Reading a helical minibinder against a putative glutamate 5-kinase from Paenibacillus

Today's target is a putative glutamate 5-kinase from an unclassified Paenibacillus, and the sequence shown may be only one domain of it. The binder is a small helical protein of 83 residues. All the structures and binding effects I describe were computed by a prediction model; none was measured at the bench.

The target sequence: MKKQWVSFHSQPQGSITVDEGAETALLTGGKSLLPAGIRGSEGDYHPGDVVEVRNLHQETIGRGVVNYAAWQVQAAAGLSSDEVRQRLDVSRIEVIHRDEWVPM

The starting design: GLSEEEAEREERKVISPEDAELLLNIMETASERDMQSIYEYLMSLMRKAERRGVKRAMELLRRVIATHHEIFRRRFGRPFRPQ

The predicted pose of the binder on its target:
């Protein structure tokens, strides 16, 4: 569907490491990636870039379009949505929206 | 006017020392473009601290901004210039 272009047409600009809960939500729950489930970030990326998403074992579980720059992901990692809204000037709370995420 | 506990709580609503340390660590690997974006964010926090009259946050932010410029100069070999 509209997610397939993420796999075929973009080289990832970095990666985001997610915890077990976020991995489950992304792979089986059809959920967006929120800051609370993020445990790490690598690479230099900006809103609109494609990143790999990896689990705690560094296995790639998919790719997605980020709404955050890398530094914003690092600052937001592990925070609740309310904490992010209070501490960062982000336009969207979803780090990767479910409609722009492709499992691999 | 605020008690010490209230002043500390108000400071943390703007920026905590832990958040400042995290940002300083991020600056060590951030791109030049991201250093500009981080500076703009720090300035937005400074404006928030000024509006709320949170002197401790203003003092912390002055130190963080100064260190941002020192890191930039060390990493990129020239003074930081805001856009």
């Amino acid at each position: 569907m509209k997610k397939q272009w993420v796999s075929f047409h973009s080289q990832p600009q970095g990666s985001i490491t997610v915890d077990e809960g976020a991995e489950t939500a992304l792979l089986t729950g059809g959920k967006s990636l929120l800051p609370a489930g993020i445990r790490g970030s690598e690479g230099d990326y900006h809103p609109g870039d494609v990143v790999e998403v990896r689990n705690l074992h560094q296995e790639t579980i998919g790719r997605g379009v980020v709404n955050y720059a890398a530094w914003q992901v690092q600052a937001a990692a592990g925070l609740s949505s309310d904490e992010v809204r209070q501490r960062l000037d982000v336009s969207r709370i979803e780090v990767i929206h479910r409609d722009e995420w492709v499992p691999m | 006017g605020l008690s010490e506990e209230e002043a500390e709580r108000e400071e943390r609503k703007v920026i905590s020392p832990e958040d400042a340390e995290l940002l300083l660590n991020i600056m060590e690997t951030a791109s030049e473009r991201d250093m500009q974006s981080i500076y703009e964010y720090l300035m937005s926090l400074m404006r928030k601290a000024e509006r709320r009259g949170v002197k401790r946050a203003m003092e912390l932010l002055r130190r963080v901004i100064a260190t941002h410029h020192e890191i930039f100069r060390r990493r990129f070999g020239r003074p930081f210039r805001p856009q």

In its predicted pose, the starting design laid its second and third helices across a patch of the target made of W71, Q74 and A75, the loop residues D44 and H46, and a stretch from R85 to D89. On the binder's helix 2, L22 sat against the target's A75, L23 against W71, and I26 against W71, Q74 and A75, while D19 formed a salt bridge with R87. On helix 3, S37 hydrogen-bonded to W71 and I38 lay against it. R33 touched H46, and D34 hydrogen-bonded to H46 while sitting near D44, which carries the same charge. Y41 covered W71 and L88, and its side chain hydrogen-bonded to the backbone of R87. This was our first reference.

The first mutant carried two substitutions, L to I at position 22 and D to E at position 34. It ranked worse, so the reference stayed. L22 had been resting on the target's A75, and D34 had been bonded to H46 and touching W71. The model found no settled pose for the mutant, so its new contacts can't be read. Both changes were chemically mild, which may mean that shape and length matter here, but the pair doesn't say at which position.

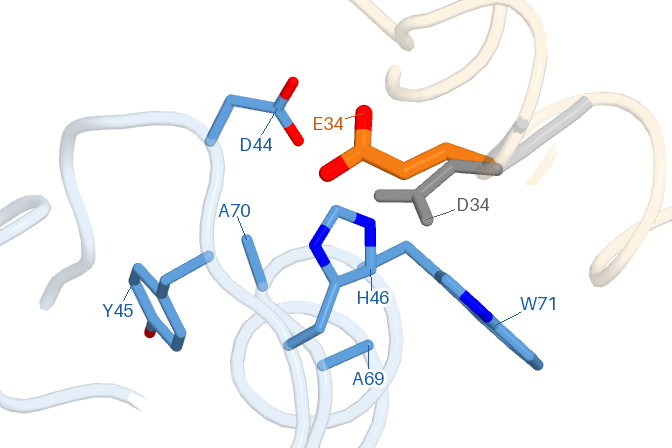
D to E at position 34 laid onto the earlier pose, with the old side chain gray, the new one orange and target residues including D44, H46 and W71 blue. In every panel, a dashed line is a polar contact in that particular model; some don't hold up in repeat predictions, and the text doesn't count them.

Next came L to I at position 23 together with I to M at position 26, both on helix 2. A predicted loss again, and the reference held. L23 had touched the target's W71, and I26 had spanned W71, Q74 and A75. With no reliable pose for the mutant, the contacts offer no explanation, and either substitution could be responsible.

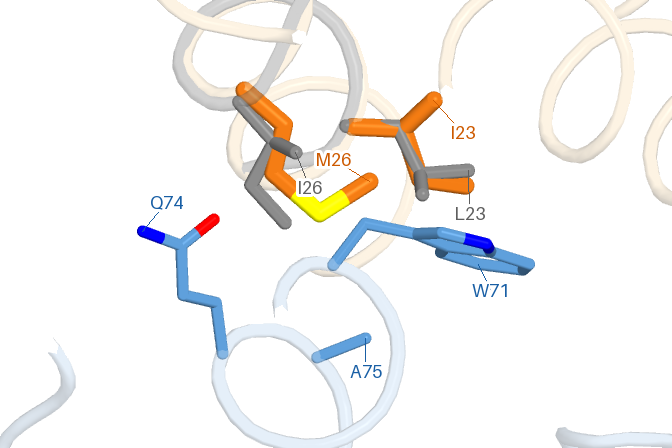
L to I at position 23 and I to M at position 26, laid onto the earlier pose beside the target's W71, Q74 and A75.

The third mutant was a single substitution, S to F at position 37. It ranked worse, and we kept the reference. S37 is a small residue on helix 3 whose hydrogen bond went to the target's W71. Phenylalanine can't make a side-chain hydrogen bond of that kind and is much bulkier, so lost polarity or crowding is a fair inference. The mutant's own pose was too uncertain to tell which.

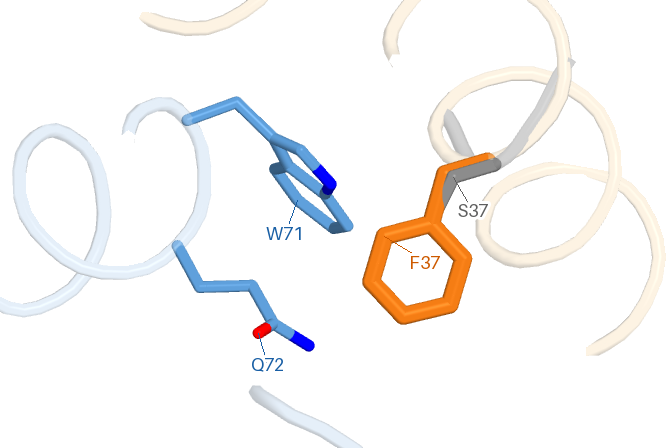
S to F at position 37, laid onto the earlier pose near the target's W71 and Q72.

Then I to M at position 38, also alone. This was a large predicted gain, and the mutant became the new reference. I38 had lain against the target's W71, and M38 did the same. The longer, more flexible methionine perhaps fits the broad indole better. D34 also picked up a hydrogen bond from its side chain to the backbone of W71.

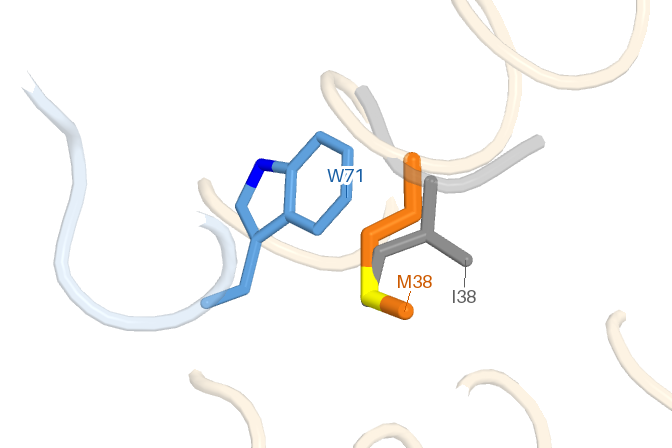
I to M at position 38, facing the target's W71.

On that background we looked at T to G at position 29 with Y to W at position 41. The mutant ranked worse, so M38 alone remained the reference. T29 had only grazed the target's Q74, and G29 made no steady contact. W41 still covered W71, L88 and D89, but the hydrogen bond from Y41 to the backbone of R87 was gone. That loss may have contributed, though glycine can also loosen a helix, and the two effects weren't separated.

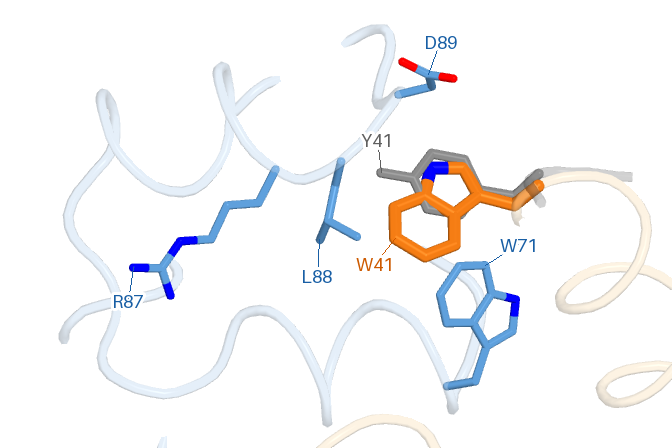
Y to W at position 41, near the target's W71, R87, L88 and D89.

The next mutant paired D to W at position 19 with Y to S at position 41. It ranked far better and became the reference. D19 had held R87 through a salt bridge; W19 instead spread over A75, R87 and L88, and its side chain hydrogen-bonded to the backbone of A75. S41 kept only W71. Around them, S44 gained a hydrogen bond to D89, L45 came to rest on R87, and K48 bonded to the backbone of Q86, while a few contacts from L23, S31 and D34 were lost. A large aromatic surface in place of a single charge pair is a plausible reason, but the gain belongs to the pair.

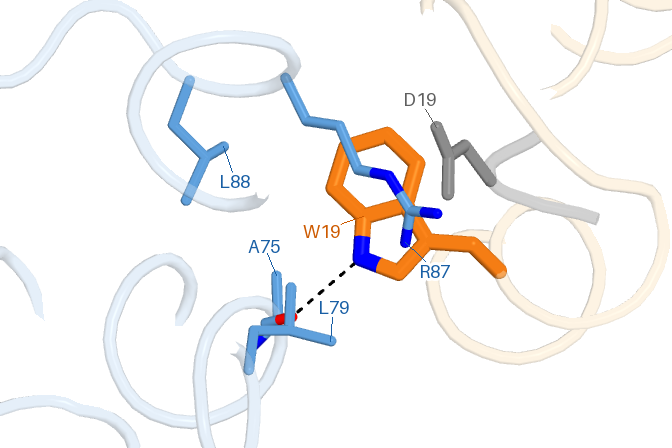
D to W at position 19, beside the target's A75, L79, R87 and L88.

What if both of the helix positions we had just changed went back? This mutant had W to D at position 19 and M to I at position 38. The predicted loss was large, and the reference stood. W19 had been covering A75, R87 and L88, and M38 had been lying on W71. The model gave no dependable pose, so we can't trace what replaced those contacts or divide the loss between the two.

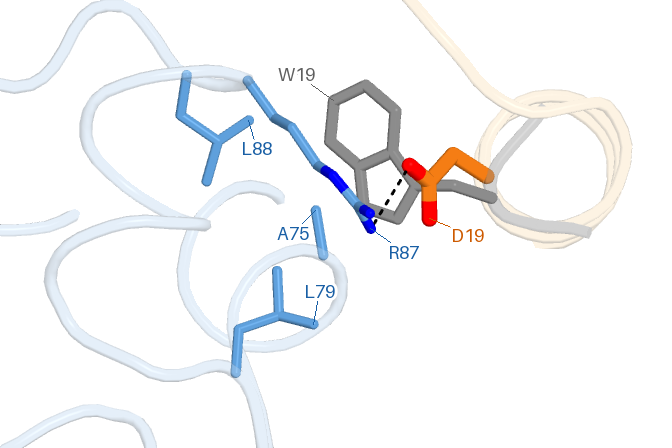
W to D at position 19, beside the target's A75, L79, R87 and L88.

A cleaner question followed: W to V at position 19, by itself. It too ranked far worse, and W19 stayed in the reference. Valine is also hydrophobic, but it is much smaller and has no side-chain group for hydrogen bonding. The inference is that greasiness alone isn't enough at this spot, although the mutant's pose was again unsettled.

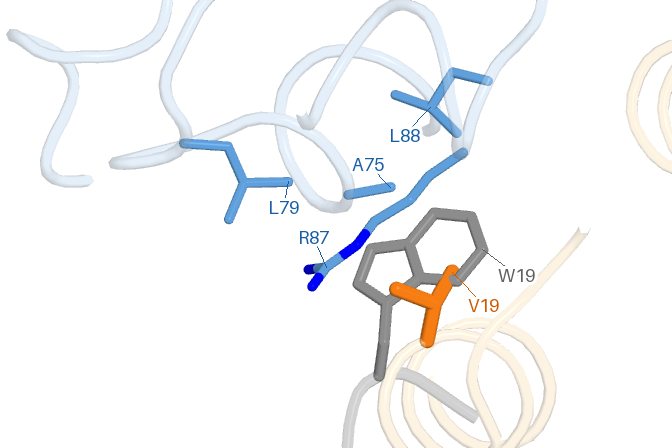
W to V at position 19, beside the target's A75, L79, R87 and L88.

The following mutant combined L to Y at position 22 with L to D at position 45. It was far worse by prediction, leaving the reference unchanged. L22 had touched the target's A75, and L45 had rested on R87. One might have expected an aspartate near an arginine to help, yet the pair did badly. Putting a charge where a greasy residue had sat may have cost something, but there was no firm pose to check, and the tyrosine may be equally to blame.

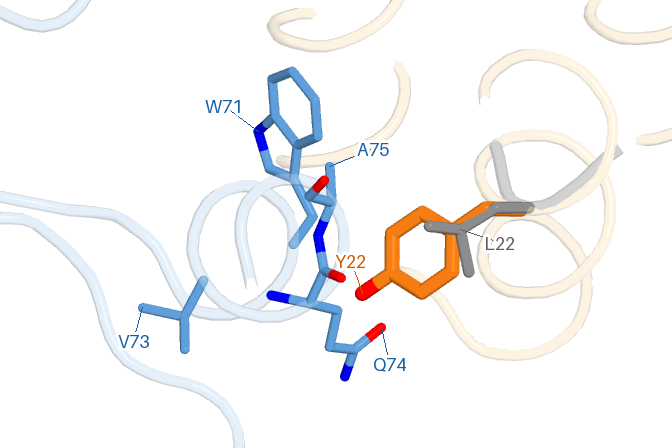
L to Y at position 22, laid onto the earlier pose near the target's W71, V73, Q74 and A75.

Now two substitutions away from the target: V to L at position 54, in a loop, and R to E at position 63, on helix 4. The mutant ranked better and became the reference. Neither residue touched the target before or after. Elsewhere, the backbone of K13 gained a hydrogen bond to R87, and R52 gained one to Q86. How the substitutions brought that about, the contacts don't show.

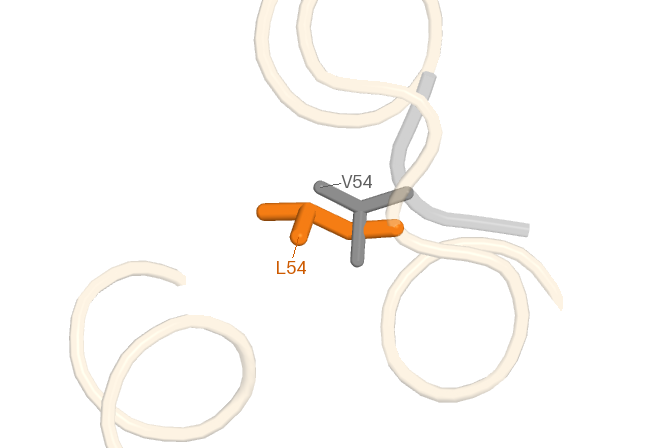
V to L at position 54, with no target residue close enough to be drawn.

R to E at position 9 and R to K at position 52 came together next. The prediction barely moved, and the reference was kept. Residue 9 had no steady contact in either form. R52 had hydrogen-bonded to the target's Q86, whereas K52 only brushed it, so that one bond seems to have carried little weight.

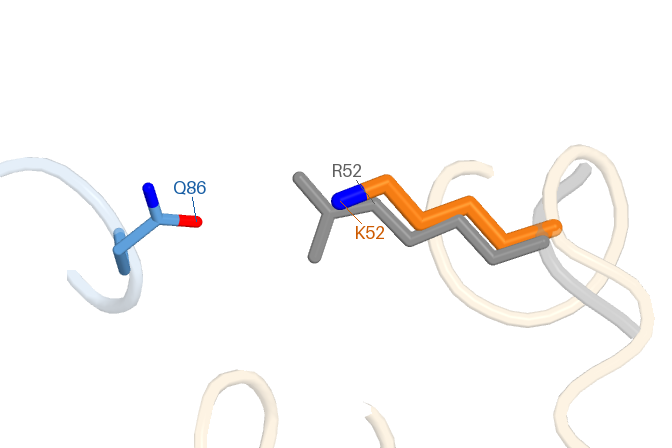
R to K at position 52, near the target's Q86.

In the next mutant, K became E at position 13 and S became V at position 44. There was no clear predicted change, and the reference stayed. Position 13 bonds to the target's R87 through its backbone, and E13 kept that bond, which suits the idea that its side chain matters little. V44 lost the hydrogen bond to D89, and R52 lost its bond to Q86, without a visible penalty overall.

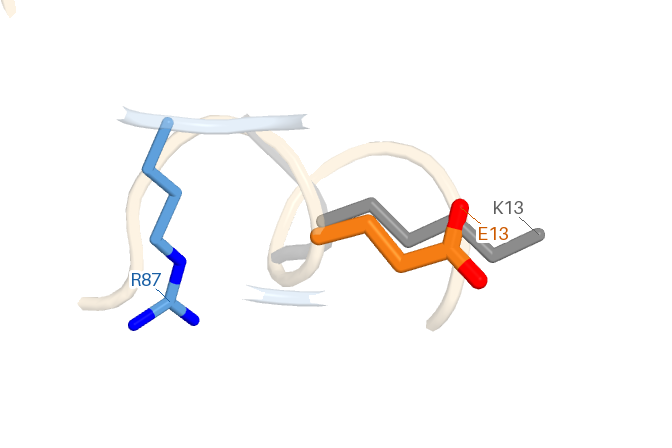
K to E at position 13, near the target's R87.

We turned to the edge near the target's H46, with S to A at position 31 and R to H at position 33. This mutant ranked level with the reference, which we retained. A31 sat as lightly near D44 as S31 had. H33 still touched H46 but without the hydrogen bond R33 had made, and D34 lost its bond to H46 as well. This edge looks tolerant.

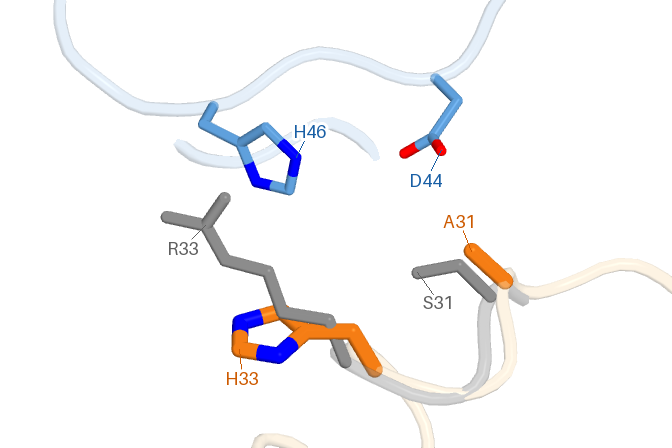
S to A at position 31 and R to H at position 33, near the target's D44 and H46.

Staying there, we had R to S at position 33 and D to T at position 34. Again, about the same, and again no new reference. S33 let go of H46 altogether. T34 kept touching W71 but lost the bond to H46, along with the like charge facing D44. Those two effects may have offset each other. S37 also lost its hydrogen bond to W71.

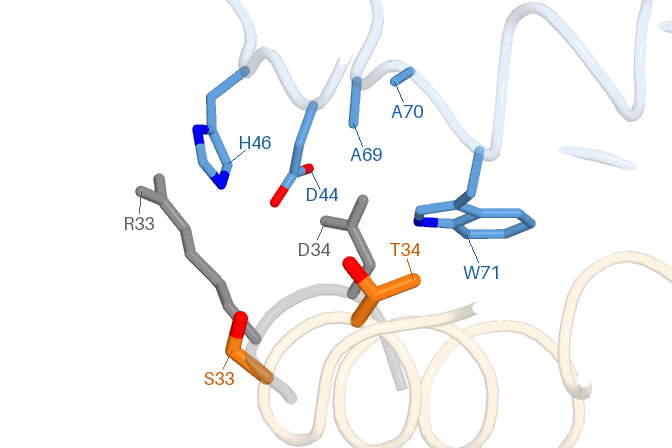
R to S at position 33 and D to T at position 34, near target residues including D44, H46 and W71.

Another mutant put L at position 34 in place of D, and E at position 45 in place of L. It ranked far worse, so the reference held. D34 had bonded to H46 and touched W71; L45 had rested on R87. A leucine at 34 can't hydrogen-bond through its side chain, and the glutamate at 45 swapped a greasy surface for a charge. Either might have hurt; the pose was too uncertain to choose.

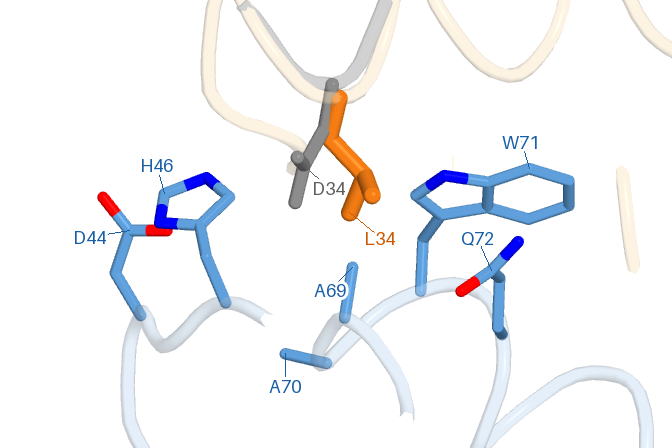
D to L at position 34, laid onto the earlier pose near target residues including D44, H46 and W71.

The last mutant changed two neighbors on helix 2, L to F at position 22 and L to F at position 23. It was a large predicted loss, despite a readable pose and fresh contacts. F22 reached Q74 and A75, F23 covered W71, S44 lay against D89, and K48 bonded to the backbone of R85. But W19 lost its bond to the backbone of A75, and the backbone bonds of R12 and K13 to R87 disappeared. Perhaps the bulkier rings shifted the helices; more aromatic contact was no remedy.

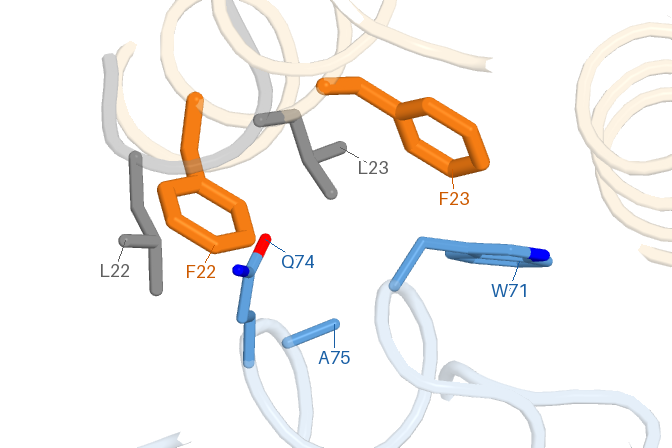
L to F at positions 22 and 23, near the target's W71, Q74 and A75.

So the overall best was the mutant with V to L at 54 and R to E at 63, built on M38, W19 and S41. It ranked far better than the starting design, with a confident predicted interface.

The final sequence: GLSEEEAEREERKVISPEWAELLLNIMETASERDMQSMYESLMSLMRKAERRGLKRAMELLREVIATHHEIFRRRFGRPFRPQ

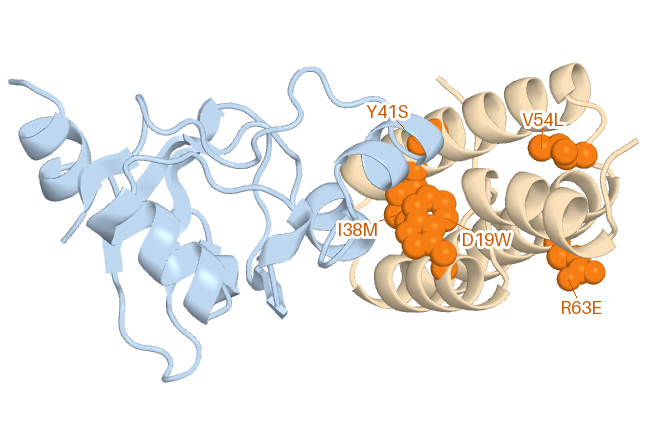
The whole final complex, with the target pale blue, the binder pale orange and the side chains that differ from the start shown as orange spheres.

What does this target want from a binder? The predictions favor a large aromatic side chain at position 19, specifically tryptophan, over A75, R87 and L88; valine there was clearly worse on its own. They favor methionine at 38 against W71, and a small polar serine at 37. Serine at 41 is compatible with the best design, though it was never tested apart from W19.

Leucine looks preferable at 22, 23 and 45, and isoleucine at 26, but every challenge to them came in pairs, so hold that loosely. Be wary of acidic residues at 45, even with R87 nearby. At 34, aspartate and threonine were both tolerated in the later design, while leucine appeared only in a poor pair. Positions 13, 33, 44 and 52 seem forgiving of the changes tried.

Above all, the predictions favor side chains that fit the W71 and A75 surface, and they warn against adding bulk or charge there merely to collect contacts.